# Substitutions in a minibinder against a DUF1320 domain

A tyrosine flanked by arginines on one helix marks this site on the DUF1320 domain-containing protein from Gammaproteobacteria. An 86-residue minibinder was modelled against it through its second and third helices. All structures and binding outcomes were computed, not measured.

Target: MMDYCTLDELTLSLPWQTLVWLSNEDATATTVNEAVVQEAIRHAQERIDAYLRGRYTLPLPEVPTVIHDVAVSITRYRLYARRPEGALPDA

Starting binder: SAKLRKLARKFSAYLERKLGSRNGRKKFKGIKDYDPEDILLIGFEFLLDVIDEEDVDEEEAREVFRDVVRAFLKYLKRFKKKKKKQ

Folding the sequences together gives this model.
């Protein structure tokens, strides 16, 4: 499966503390739960592929920056949706 | 830029068509009737149409998508405020 975004790229888009908070159920957690984040990324990539398959031959020769931005946006939404109270300190 | 503003207006019209019922036969209650993820993907579909039909470069496509996401998130904040009343 082609990677449209990675955990490392997410850390450039979201503050690290936000990722720790969104990926863990325990407010005392101090590290990112990588399994949770990777699942959100995988989901975003599957949804994007579904739209691309109708228009392009996959895999793409390279990932356009706009596809990366879409993947980041969907992943962010899925991480926020895991916490229905929206208990972010300042996002 | 005038090109980006034109594309933003086209997206707003596109979103209204996709979110509305078929010519008003079965109305949805606006954006809250849709999964926000599906709204993002409708925006993605629009971007693909723009890329196919318009000669937009990568930077322009990113600007259009960023404005799409911003408008969408603003819409979600309106729904969150109304949920507090319940």
């Amino acid at each position: 499966m082609m990677d449209y975004c990675t955990l490392d790229e997410l850390t450039l888009s979201l503050p690290w503390q936000t990722l720790v908070w969104l990926s863990n159920e325990d407010a005392t957690a101090t590290t990112v739960n990588e399994a949770v984040v990777q699942e959100a990324i995988r989901h975003a990539q599957e949804r994007i592929d579904a739209y691309l398959r109708g228009r392009y031959t996959l895999p793409l020769p390279e990932v356009p920056t706009v596809i990366h931005d879409v993947a980041v946006s969907i992943t962010r939404y899925r991480l926020y949706a895991r916490r229905p109270e929206g208990a972010l300190p300042d996002a | 830029s005038a090109k980006l503003r034109k594309l933003a207006r086209k997206f707003s019209a596109y979103l209204e068509r996709k979110l509305g019922s078929r010519n008003g036969r079965k109305k949805f209650k606006g954006i809250k009737d849709y999964d926000p993820e599906d709204i993002l993907l409708i925006g993605f579909e629009f971007l693909l149409d723009v890329i196919d039909e318009e000669d937009v470069d990568e930077e322009e496509a990113r600007e259009v998508f960023r404005d799409v996401v911003r408008a969408f998130l603003k819409y979600l904040k309106r729904f969150k405020k109304k949920k507090k009343k319940q």

Each round made substitutions in the incumbent, the best binder so far.

## 1. Phe44→Tyr/Leu47→Arg/Phe65→Glu

Binder Phe44 lay among target Ile48, Tyr51, Leu52, Ile67 and Val70, Leu47 grazed target Val66, and Phe65 covered target Val70 and Ser73. The variant underperformed in silico. No reliable pose emerged, possibly because polar groups had entered a largely hydrophobic patch.

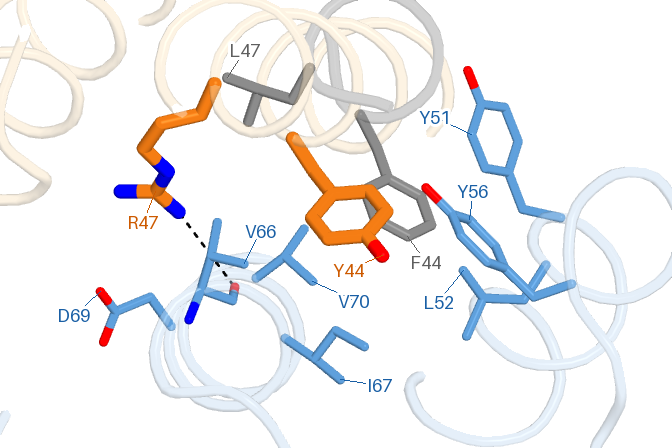
Phe44→Tyr/Leu47→Arg near target Tyr51 and Val66, with old side chains gray, new ones orange and target residues blue. These views use one predicted model apiece and draw its polar contacts as dashes; the text goes by what most predictions agree on, which may be fewer bonds.

## 2. Glu37→Asn/Phe44→Tyr/Ile51→Met

Binder Glu37 hydrogen-bonded to target His43 and paired with target Arg47 and Arg78, Phe44 occupied the hydrophobic patch, and Ile51 brushed target Val66. Predicted binding diminished. The complex was unresolved, but asparagine would forfeit the charge complementing those arginines.

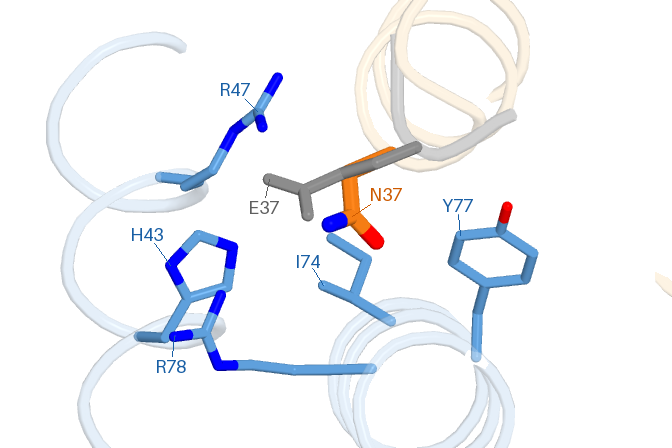
Glu37→Asn beside target His43, Arg47 and Arg78.

## 3. Leu41→Glu/Phe44→Tyr/Val69→Ile

Binder Leu41 rested on target Arg47, Tyr51 and Ile74, beside Phe44's patch, while Val69 skimmed target Ser73. This variant was inferior by the score and lacked a dependable pose. Tyr44, common to every loss so far, may have buried an unpartnered hydroxyl, though it was never tested alone.

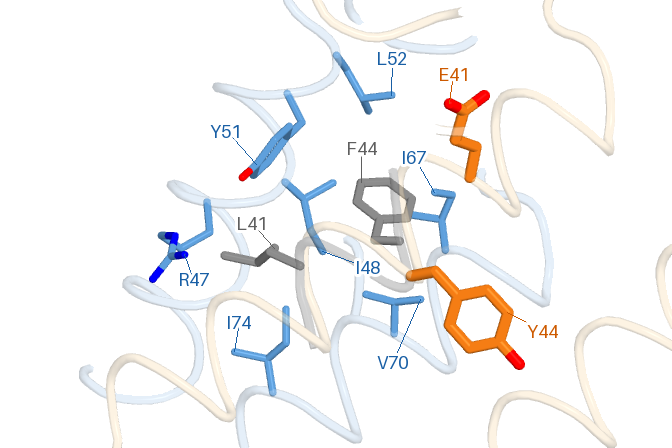
Phe44→Tyr/Leu41→Glu among target Arg47, Tyr51 and Val70.

## 4. Asp38→Lys/Leu41→Val/Arg62→Leu

Binder Asp38 and Leu41 both met target Arg47, and Arg62 lay across target Thr65 and Val66, pairing with target Asp69. The starting design outperformed the variant in silico and remained the incumbent. Placement was uncertain, plausibly because reversing one charge and removing another disrupted salt bridges.

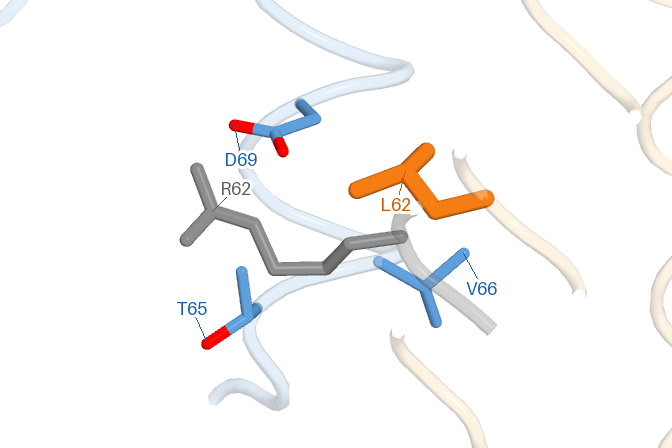
Arg62→Leu near target Thr65, Val66 and Asp69.

## 5. Ser12→Gly/Pro36→Gly/Glu58→Asp

Binder Ser12 had no stable contact, Pro36 leaned on target Tyr77, and Glu58 hydrogen-bonded to target Thr65's backbone. The substitutions were predicted to boost binding greatly, and all were carried forward.

The Gly36 backbone hydrogen-bonded to target Tyr77, Asp58 only grazed target Pro64 and Thr65, and Gly12 stayed uninvolved. Binder Asp35, Leu40 and Leu48 gained packing, while Asp38 lost its salt bridge. Removing proline may have let the second helix settle differently.

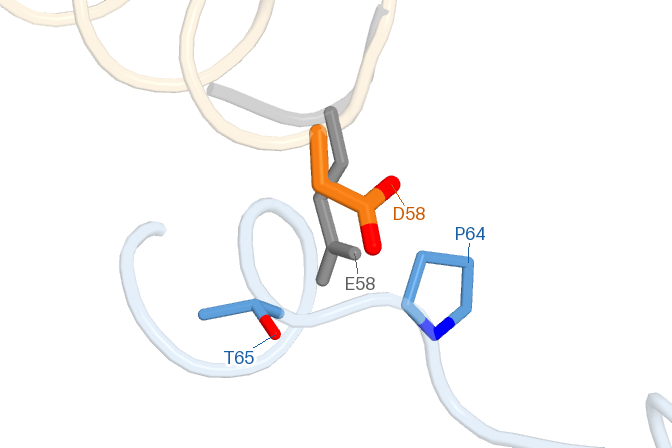
Glu58→Asp beside target Pro64 and Thr65.

## 6. Glu45→Asp/Asp49→Glu/Phe65→Met

Binder Glu45 touched target Tyr51, Asp49 paired with target Arg55, and Phe65 contacted target Val70. The result underperformed in silico. Asp45 took over the salt bridge as Glu49 withdrew, and Met65 still reached target Val70, so the contacts left the decline unexplained.

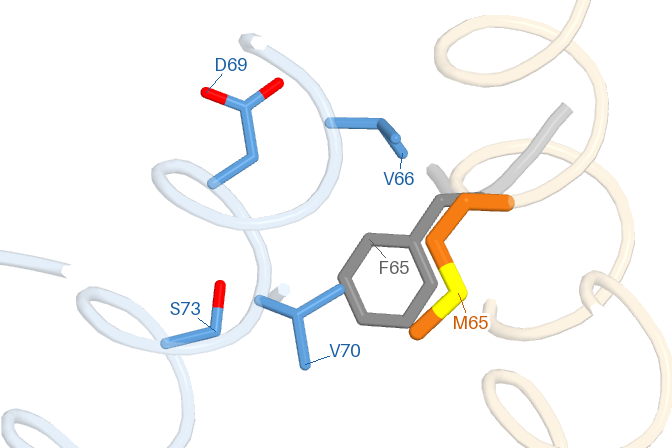
Phe65→Met near target Val70 and Ser73.

## 7. Asp35→Thr/Gly36→Ala/Leu41→Glu

Binder Asp35 and Gly36 engaged target Tyr77, and Leu41 packed against target Arg47, Tyr51 and Ile74. Predicted binding was essentially unchanged, so the incumbent stood.

Glu41 formed a salt bridge with target Arg47 and a hydrogen bond to target Tyr51. However, binder Glu37 lost that arginine, Thr35 disengaged, and Ala36 replaced the backbone hydrogen bond with packing. Gains and losses may have cancelled.

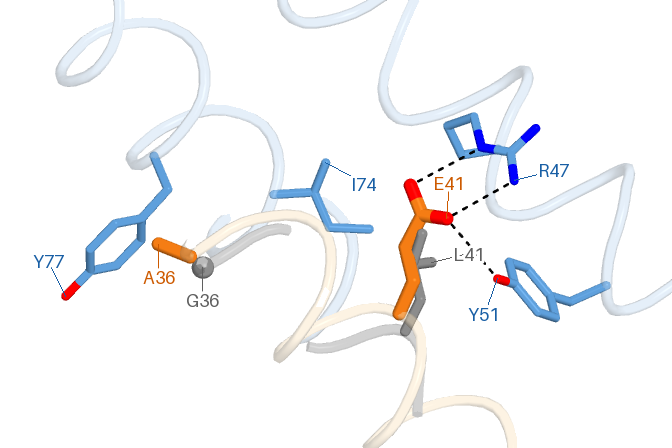
Leu41→Glu/Gly36→Ala near target Arg47, Tyr51 and Tyr77.

## 8. Asp35→Trp/Ala61→Phe/Arg62→Tyr

Binder Asp35 touched target Tyr77, Ala61 abutted target Val66, and Arg62 paired with target Asp69. By the score, the variant was far inferior. It had no credible pose; the rings may have crowded the interface, and tyrosine could not replace arginine's charge.

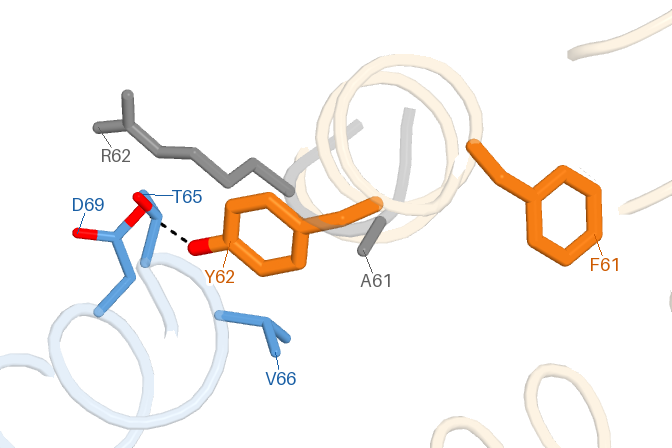
Arg62→Tyr/Ala61→Phe beside target Thr65, Val66 and Asp69.

## 9. Asp35→Arg/Glu37→Leu/Leu48→Gln

Binder Asp35 bordered target Tyr77, Glu37 bridged target Arg47 and Arg78, and Leu48 packed on target Tyr51, Leu52 and Arg55. Predicted binding diminished sharply, with no trustworthy complex. Stripping acids and adding arginine near a basic surface probably contributed, as may the loss of leucine's packing.

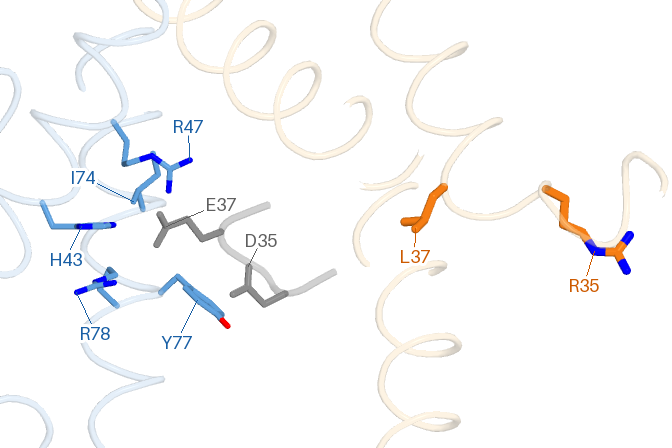
Glu37→Leu/Asp35→Arg, overlaid on the incumbent's pose, near target Arg47, Tyr77 and Arg78.

## 10. Phe44→Leu/Asp49→Asn/Phe65→Trp

Binder Phe44 filled the hydrophobic patch, Asp49 paired with target Arg55, and Phe65 rested on target Val70. This combination outperformed the incumbent in silico and replaced it.

Leu44 retained target Ile48, Tyr51 and Val70, and Asn49 hydrogen-bonded to target Arg55. Trp65 spread over target Val66, Asp69, Val70 and Ser73, hydrogen-bonding to the serine. Its broad ring, which carries a hydrogen-bond donor, may have complemented the smaller leucine, although neither was isolated.

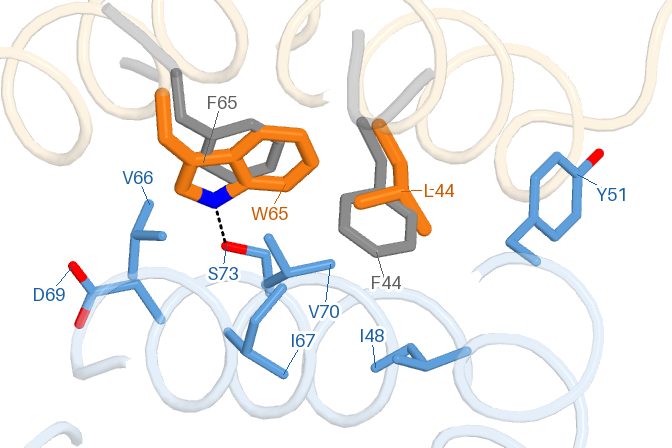
Phe44→Leu/Phe65→Trp around target Tyr51, Val70 and Ser73.

## 11. Arg22→Met/Leu41→Glu/Val68→Asn

Binder Arg22 and Val68 had no persistent target contacts, whereas Leu41 lay on target Arg47 and Tyr51. The variant underperformed severely in silico and could not be placed reliably. Since Glu41 had been tolerated in round 7, the other substitutions were suspect; Asn68 might have destabilized the third helix.

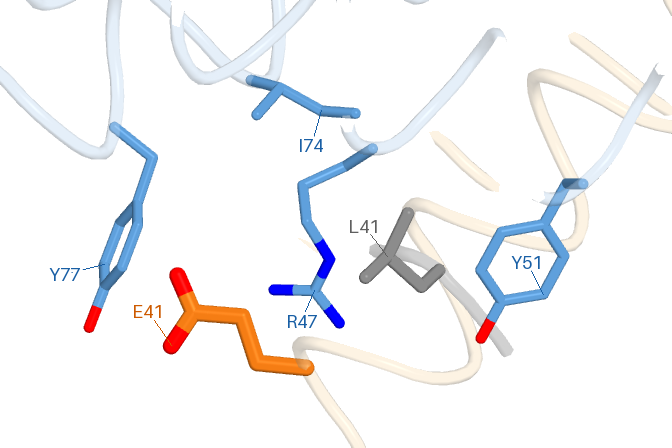
Leu41→Glu, overlaid on the incumbent's pose, beside target Arg47 and Tyr51.

## 12. Ile31→Val/Leu41→Glu/Phe72→Ile/Lys81→Ala

Binder Ile31 and Lys81 made no steady contacts, Leu41 still met target Arg47 and Tyr51, and Phe72 touched target Tyr77. The variant proved superior by the score and became the incumbent.

Glu41 again bonded to target Arg47 and Tyr51, while Val31, Ile72 and Ala81 made no lasting contact. Binder Glu37 relinquished that arginine, and Lys80 gained a hydrogen bond to target Glu85's backbone. Glutamate appeared to suit its partners, but its mixed history suggested that the accompanying substitutions mattered.

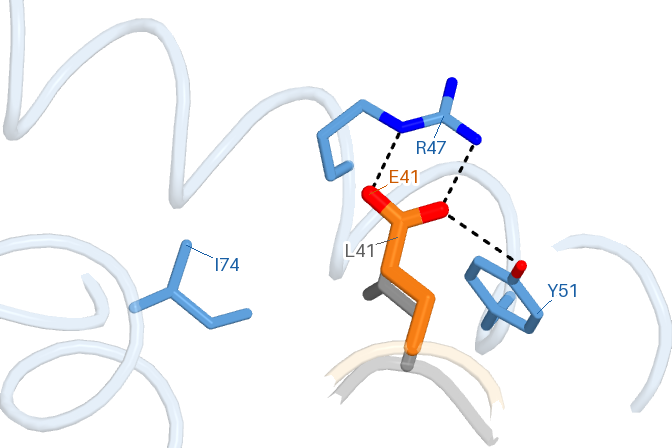
Leu41→Glu near target Arg47, Tyr51 and Ile74.

## 13. Lys10→Arg/Leu73→Glu/Lys83→Arg

Binder Leu73 packed against target Pro89 and Ala91, while neither lysine had a steady partner. The changes were predicted to diminish binding. None of the new residues engaged, and binder Leu76 and Lys80 also lost their hold on the target's terminal loop, suggesting that a charge suited this nonpolar contact poorly.

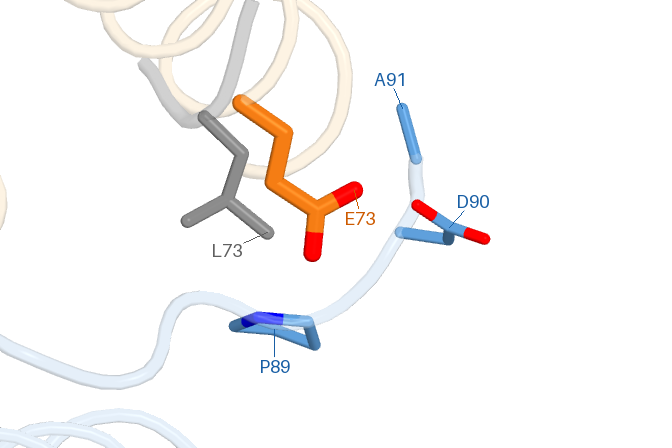
Leu73→Glu beside target Pro89, Asp90 and Ala91.

## 14. Leu44→Met/Arg62→Gln/Leu73→Ile

Binder Leu44 sat on target Ile48, Tyr51 and Val70, Arg62 paired with target Asp69, and Leu73 met the terminal loop. The score ranked this variant as inferior. Met44 preserved its contacts, but Gln62 lost the salt bridge, Ile73 lost target Pro89, and binder Lys80 released target Glu85. Any of these could have contributed.

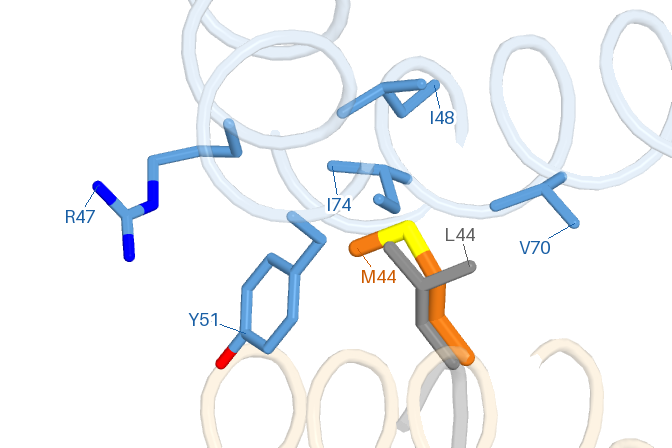
Leu44→Met among target Ile48, Tyr51 and Val70.

## 15. Trp65→Gln/Lys77→Tyr/Lys80→Thr

Binder Trp65 covered target Val70 and its neighbours, Lys77 grazed target Leu88, and Lys80 hydrogen-bonded to the backbone of target Glu85 and Gly86. A steep fall in binding was predicted. No convincing pose remained, perhaps because glutamine lacked tryptophan's surface and threonine lacked lysine's reach.

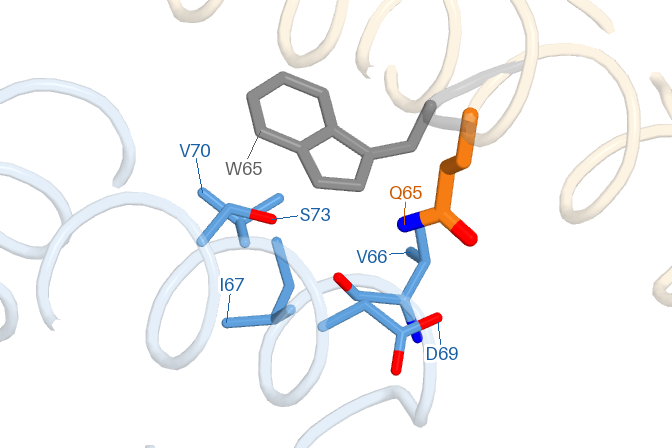
Trp65→Gln, overlaid on the incumbent's pose, near target Val70 and Ser73.

## 16. Leu48→Phe/Asn49→Trp/Asp52→Trp/Trp65→Tyr

Binder Leu48, Asn49 and Asp52 surrounded target Arg55, with Asp52 also hydrogen-bonded to target Tyr56 and Trp65 to target Ser73. The incumbent far outperformed this variant in silico. The pose was indeterminate; bulky rings probably crowded the arginine while removing its polar partners.

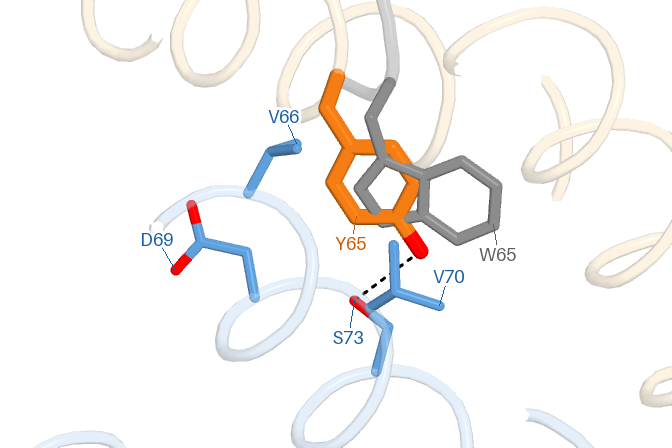
Trp65→Tyr beside target Val66, Val70 and Ser73.

## What the predictions favor

The best design came from round 12 and combined the substitutions of rounds 5, 10 and 12. It was far superior to the start by the score, with a confidently predicted interface.

Final binder: SAKLRKLARKFGAYLERKLGSRNGRKKFKGVKDYDGEDILEIGLEFLLNVIDEEDVDDEEAREVWRDVVRAILKYLKRFKAKKKKQ

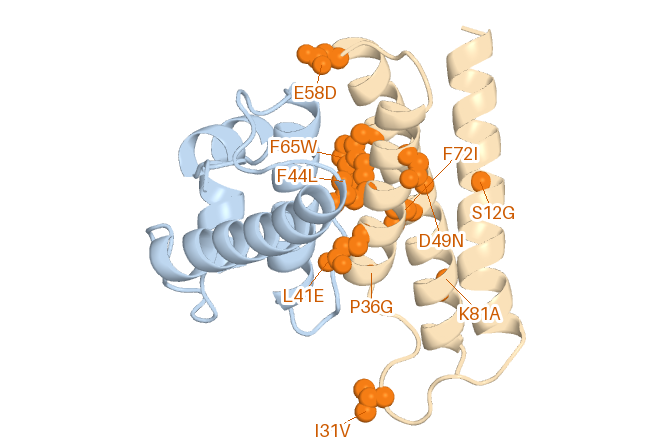
The final complex, with the target pale blue, the binder pale orange and side chains differing from the start as orange spheres.

Although no substitution was tested alone, the predictions favored a hydrophobic centre with a charge-matched rim. Binder Leu44 and Leu48 packed around target Tyr51, and Trp65 covered target Val70 while hydrogen-bonding to target Ser73. At the rim, binder Glu37, Glu41 and Asp52 paired with target Arg78, Arg47 and Arg55, respectively, and binder Arg62 with target Asp69. Binder Gly36 offered its backbone to target Tyr77, while Leu73, Leu76 and Lys80 held the target's terminal loop.

The models disfavored variants that removed the charge at binder positions 37 or 62, placed tyrosine at 44, put glutamate or glutamine at 65, or replaced Leu73. Bulky aromatics facing target Arg55 or at binder position 61 likewise appeared only in designs with much weaker predicted binding.